# Fitting a helical minibinder around a tryptophan

A tryptophan on one of the target's helices sits where both helices of a 94-residue minibinder make contact. The target is an ImmA/IrrE family metallo-endopeptidase from Weissella muntiaci.

Target sequence: MRFEIIAESYGVLLLWVPSYAPFNSKGKYNPDIIADVRYPNGTIFIKDNLNEEATLKVLLHELGHEIDGIPLTNLSAPQQHLSNEALANRYMVHNKAKEWLTGFEGNYPVPIDVTIFLKWSQLSMEFYEIANREITELITPHRGSLI

Starting binder: SERLERLERRILREMDAQADILRDAIERLAAMIARFAEFSAEFADDDSESVRASKRAFLRQIRNAREDVEDDALELETLAIMVEAVRKEKRRRQ

All structures and binding effects described here come from computation rather than measurement.

The tryptophan is W120, and binder residues R35 and F39 of helix 1 touch it at the start, as do S54, A57, F58 and Q61 of helix 2. Every mutation is in the binder, and each trial is compared with the parent sequence, meaning the best design so far.

## The target loop from P109 to D113 and its surroundings

The first trial combines E49A, S50N and Q61R in helix 2, and the prediction places it above the starting design. S50 rested against target I116, whereas N50 reaches F104, I112 and D113 and hydrogen-bonds to the target backbone at P111 and D113. An amide suits a loop, where backbone groups are often free to pair. Position 49 trades target F104 for P109, and R61 replaces a hydrogen bond to target E99 with a salt bridge, although it also approaches the target's positive K96. No mutation can take sole credit, and all three carry forward.

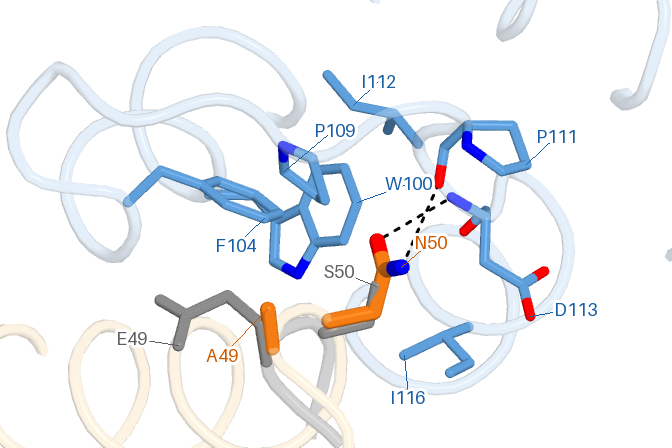
S50N and E49A beside target F104, P109, P111, I112 and D113, with old side chains gray, new ones orange and target residues blue. In every panel, a dashed line is a polar contact in that particular model; a bond that most other predictions lack is treated as absent in the text.

For N50I, A53E and E75T, the predicted effect on binding is unfavorable. The model cannot place this variant reliably, so only the old contacts offer clues. Isoleucine cannot make the side-chain hydrogen bonds of N50, and glutamate may crowd target G103 and F104, where A53 sits. Binder E75 had no stable partner. The parent sequence stays.

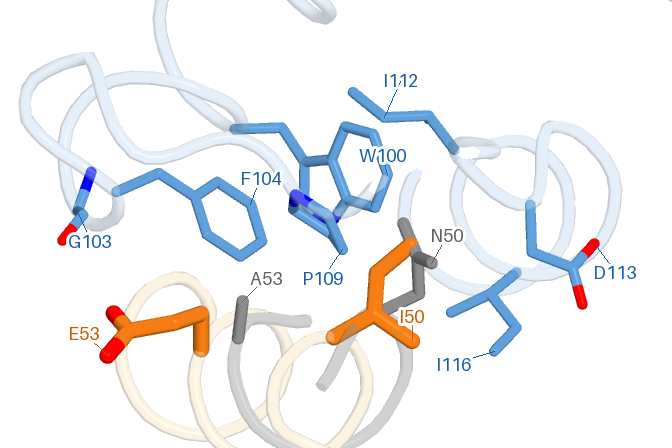
N50I and A53E with target G103, F104, I112 and D113.

Calculations on A53G alone indicate that it favors complex formation. Without its methyl group, position 53 only grazes target G103 and F104. Binder N50 exchanges target F104 for P109, and binder F39 loses target K119. Removing bulk may let the helices settle together more comfortably, though the contacts do not establish this. G53 joins the parent sequence.

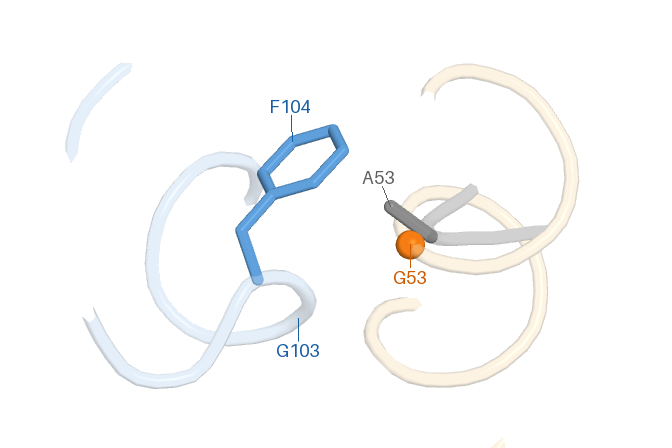
A53G opposite target G103 and F104.

According to the model, the combination of R3E, G53E and R61Q likely diminishes binding greatly, and no dependable complex emerges. Binder R3 had touched target D36 and Y39, so reversing its charge could repel the aspartate. Q61 cannot keep the salt bridge to target E99, and E53 again puts a large acid where small residues have fitted. Any of these could contribute, and none is kept.

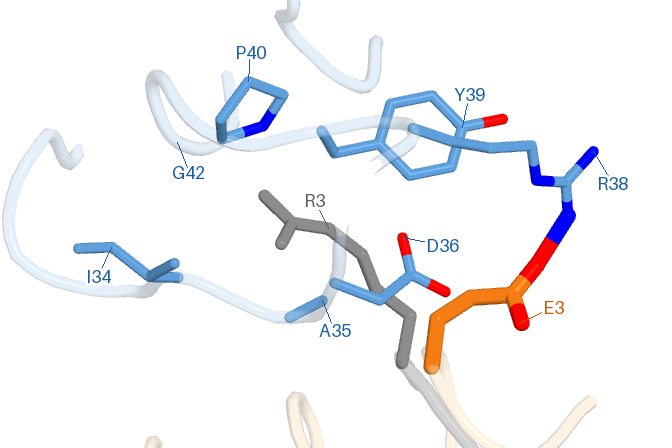
R3E with target D36, R38 and Y39.

## The surface around W100 and W120

Should F58L be adopted at this point, the target is predicted to be held more weakly. Leucine still touches target W120, as the aromatic ring did, but helix 1 adjusts. Binder R35 swaps its hydrogen bond to target Q122 for one to the K119 backbone, and binder F39 leaves target I116. The cost may lie in these adjustments or in the smaller side chain. The parent sequence is unchanged.

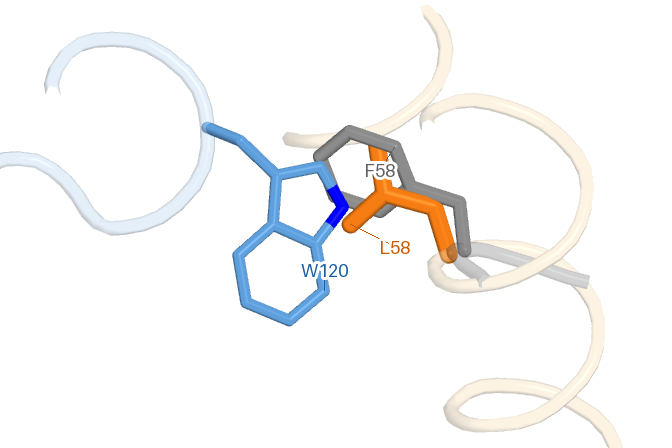
F58L beside target W120.

Modelling of A57G, A85Q and E89Q places the variant about level with the parent sequence. A57 lay against target W100 and W120, while G57 only brushes G103 and W120. Farther along helix 2, neither glutamine finds a steady partner, so the contact of binder E89 with target L15 disappears. The binder also shifts, and the contacts do not explain why these losses cost so little. The mutations are set aside.

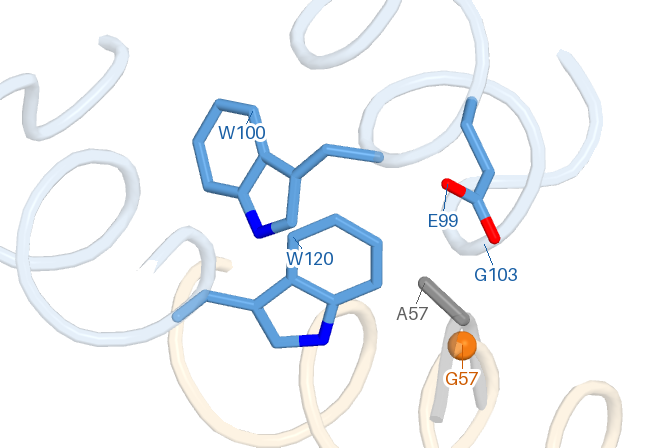
A57G with target E99, W100, G103 and W120.

The computed effect of S54E, A57S and R93A on binding is strongly unfavorable, with no trustworthy placement of the binder. S54 normally hydrogen-bonds to target W100 and makes a backbone hydrogen bond with W120, and a charged glutamate probably fits poorly there. However, S57 also adds polarity beside both tryptophans, so the cause is not isolated. Removing binder R93 from near the like-charged target R38 does not rescue the set, which is dropped.

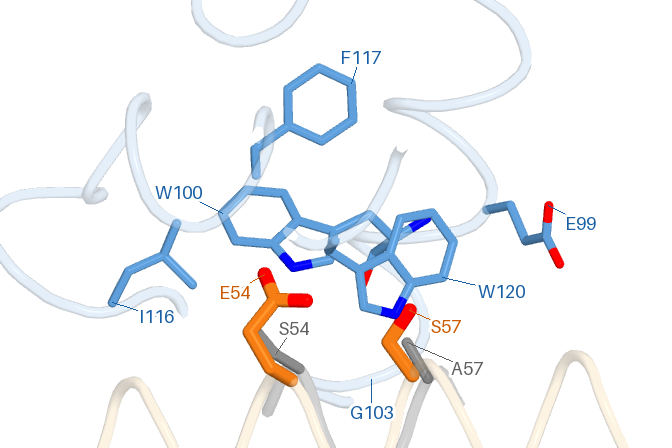
S54E and A57S, laid onto the earlier design's pose, with target W100, I116, F117 and W120.

With F39Y, S54L and T78M, the calculations indicate that complex formation is strongly disfavored, and the bound arrangement is uncertain. Leucine is uncharged, but it is bulkier than serine and has no hydroxyl for target W100. Y39 adds a hydroxyl to a ring that lay against target I116 and W120, and M78 lengthens a side chain that touched target F23. Position 54 is a suspect shared with the previous trial. The parent sequence stands.

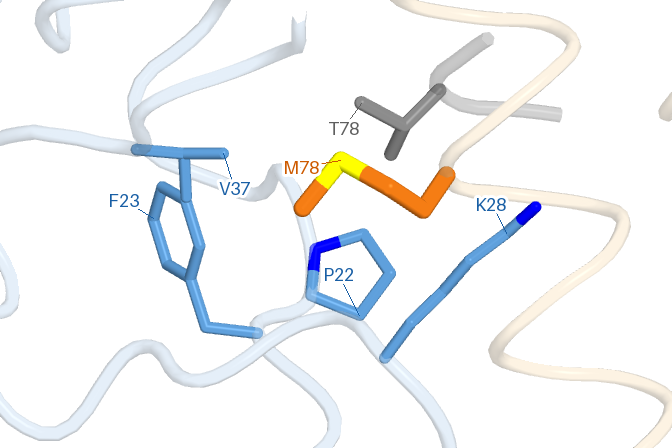
T78M with target P22, F23, K28 and V37.

## The margins of the interface

From what the model says, E5D, A37E and M82K together likely enhance binding, although none of the new side chains steadily touches the target. M82 had rested on target K28 and F45. In the variant the binder shifts, its D68 and D72 form salt bridges with target R2, and its R61 is no longer close to target K96. Better charge pairing in the new position may explain the gain, but no single mutation can be credited. All three carry forward.

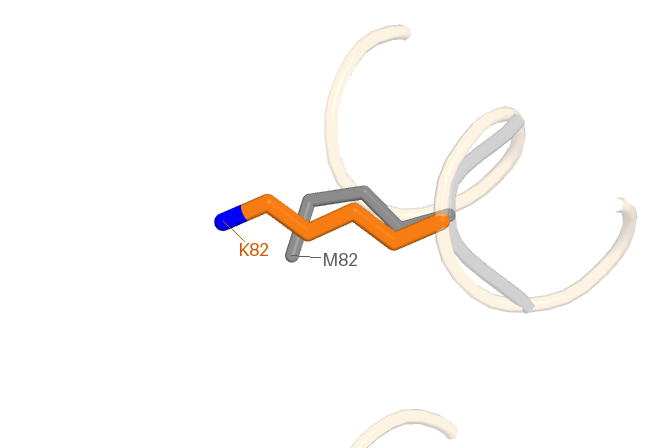
M82K, with the old binder laid onto the new pose and no target residue close enough to draw.

If K90M is adopted, the target is expected to be held about as tightly as before. Near the end of helix 2, neither lysine nor methionine makes a lasting contact, which probably explains why the lost charge matters little. The parent sequence keeps K90.

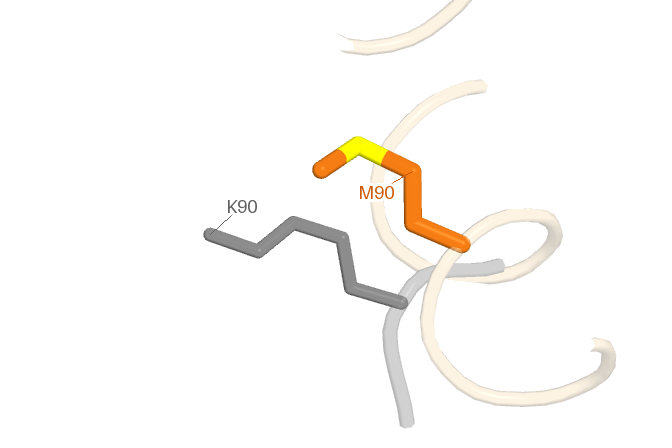
K90M, with no target residue near enough to draw.

## Along the contact face of helix 2

Evaluation of A57E places its predicted binding far below that of the parent sequence. Glutamate touches target E99, G103 and W120 and even hydrogen-bonds to the G103 backbone. Yet it gives up alanine's contact with target W100, and binder R56, R60 and D68 lose their packing against target G103, T102 and R2, respectively. Extra bulk and a negative charge beside target E99 probably outweigh the new hydrogen bond. A57 stays.

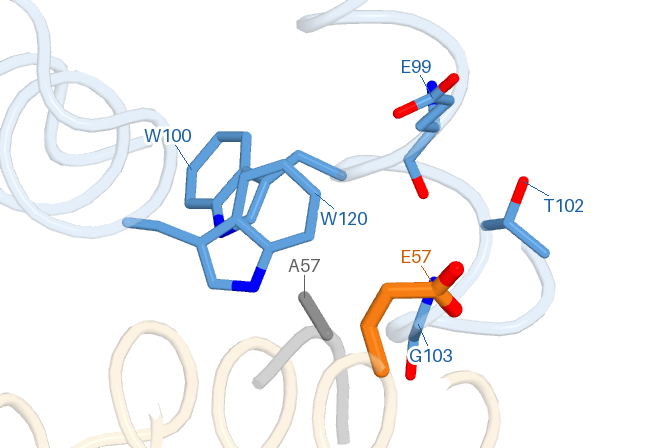
A57E among target E99, W100, T102, G103 and W120.

For D71M, the predicted effect on binding is essentially null. Aspartate only skimmed target R2, and methionine finds no steady partner. A hydrophobic side chain presumably offers little without a surface to cover, and the mutation is not kept.

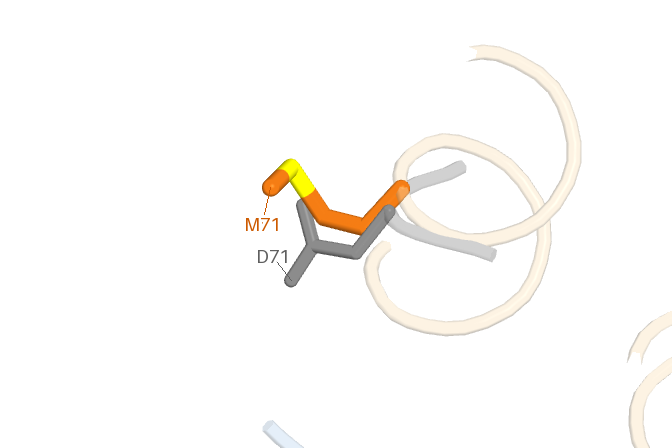
D71M, with the old binder laid onto the new pose and no target residue within drawing range.

Calculations on S54A alone indicate that it disfavors complex formation. The backbone hydrogen bond with target W120 survives, but the bond to target W100 goes with the hydroxyl. This single mutation suggests that the hydroxyl itself is valuable and that being small is not sufficient here. S54 remains.

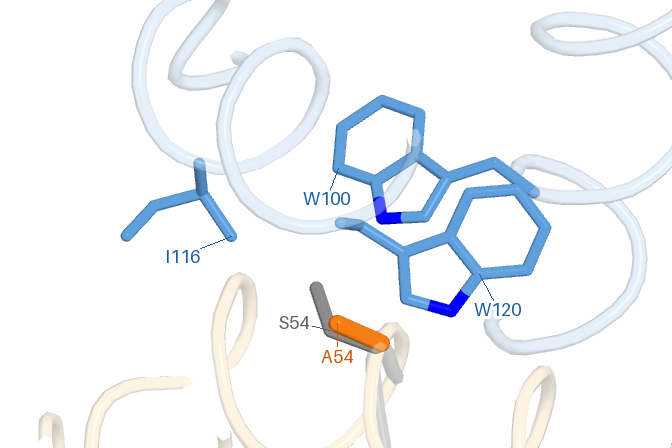
S54A with target W100, I116 and W120.

## Where both binder helices meet the target

The model suggests that A25S, M32A and F58L together likely enhance binding. Positions 25 and 32 in helix 1 have no steady target contact before or after, and L58 stays against target W120. Binder R35 loses its hydrogen bond to target Q122, and binder F39 and F43 leave target I116, so the contacts do not explain the gain. F58L alone was unfavorable in an earlier parent sequence. Its effect may depend on its surroundings, or the other mutations may outweigh it. All three carry forward.

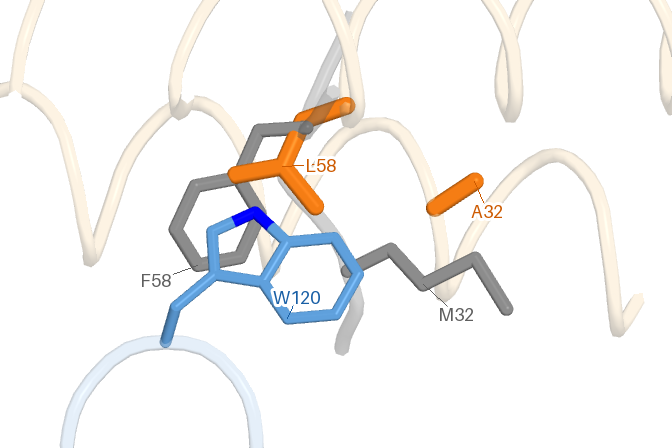
F58L and M32A with target W120.

Should E27G, R28E and R35A be adopted, the target is predicted to be held far more weakly. R28 had rested on target I5, while R35 hydrogen-bonded to the target backbone at K119 and W120 and touched Q122. Their replacements keep none of this. Position 27 has no steady contact either way, though glycine may loosen helix 1. The binder shifts, bringing its F39 and F43 back to target I116 but breaking the salt bridge from R61 to target E99. The lost arginine contacts are a plausible cause, and the set is dropped.

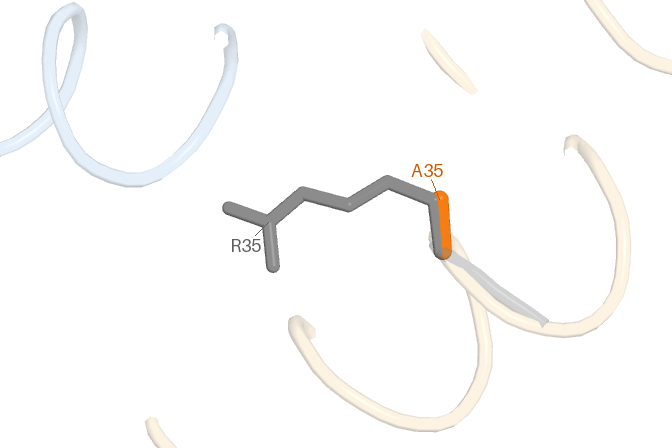
R35A, with the old binder laid onto the new pose and no target residue close enough to show.

Modelling of A49V, S54I and R60Y places the variant far below the parent sequence, without a convincing bound structure. A49 had only light contact with target F104 and P109, while R60 hydrogen-bonded to target T102. Branched isoleucine removes the hydroxyl at position 54 and may crowd the target tryptophans. Every variant with a larger residue there fares far worse, though always alongside other mutations. These changes are not kept.

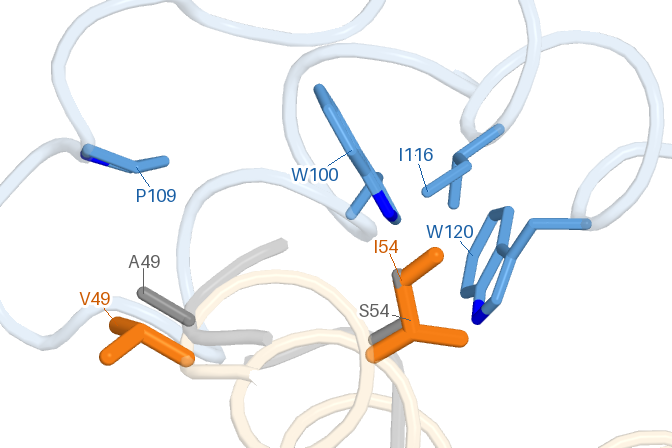
S54I and A49V, laid onto the earlier design's pose, with target W100, P109, I116 and W120.

## The whole interface

The best design carries E5D, A25S, M32A, A37E, E49A, S50N, A53G, F58L, Q61R and M82K. Its predicted binding is far better than that of the starting design, and its interface is modelled with confidence.

Final binder: SERLDRLERRILREMDAQADILRDSIERLAAAIARFEEFSAEFADDDSANVRGSKRALLRRIRNAREDVEDDALELETLAIKVEAVRKEKRRRQ

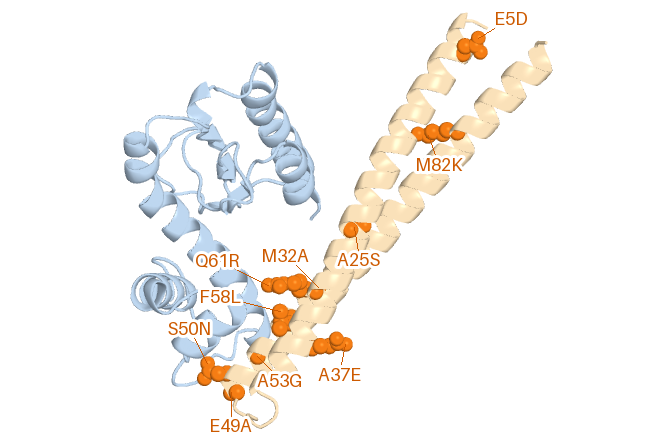
The final complex, with the target pale blue, the binder pale orange and side chains that differ from the start shown as orange spheres.

The predictions favor small residues where helix 2 meets the target's W100, G103 and W120: glycine at 53, alanine at 57 and a hydrogen-bonding serine at 54. Around them, the favored design covers target W120 with hydrophobic F39 and L58, and pairs the amide of N50 with the target loop's backbone.

Charged side chains complete the modelled interface, although no trial isolates their roles. Binder R35, R56 and R60 supply hydrogen bonds, R28 rests on target I5, and binder E42, R61 and D68 form salt bridges with target K119, E99 and R2, respectively. The predictions argue against losing the hydroxyl at binder position 54 or placing glutamate at 57. On the less direct evidence of combined mutations, they also discourage bulk at 54, glutamate at 53, isoleucine at 50 and removing the arginines at 28 and 35.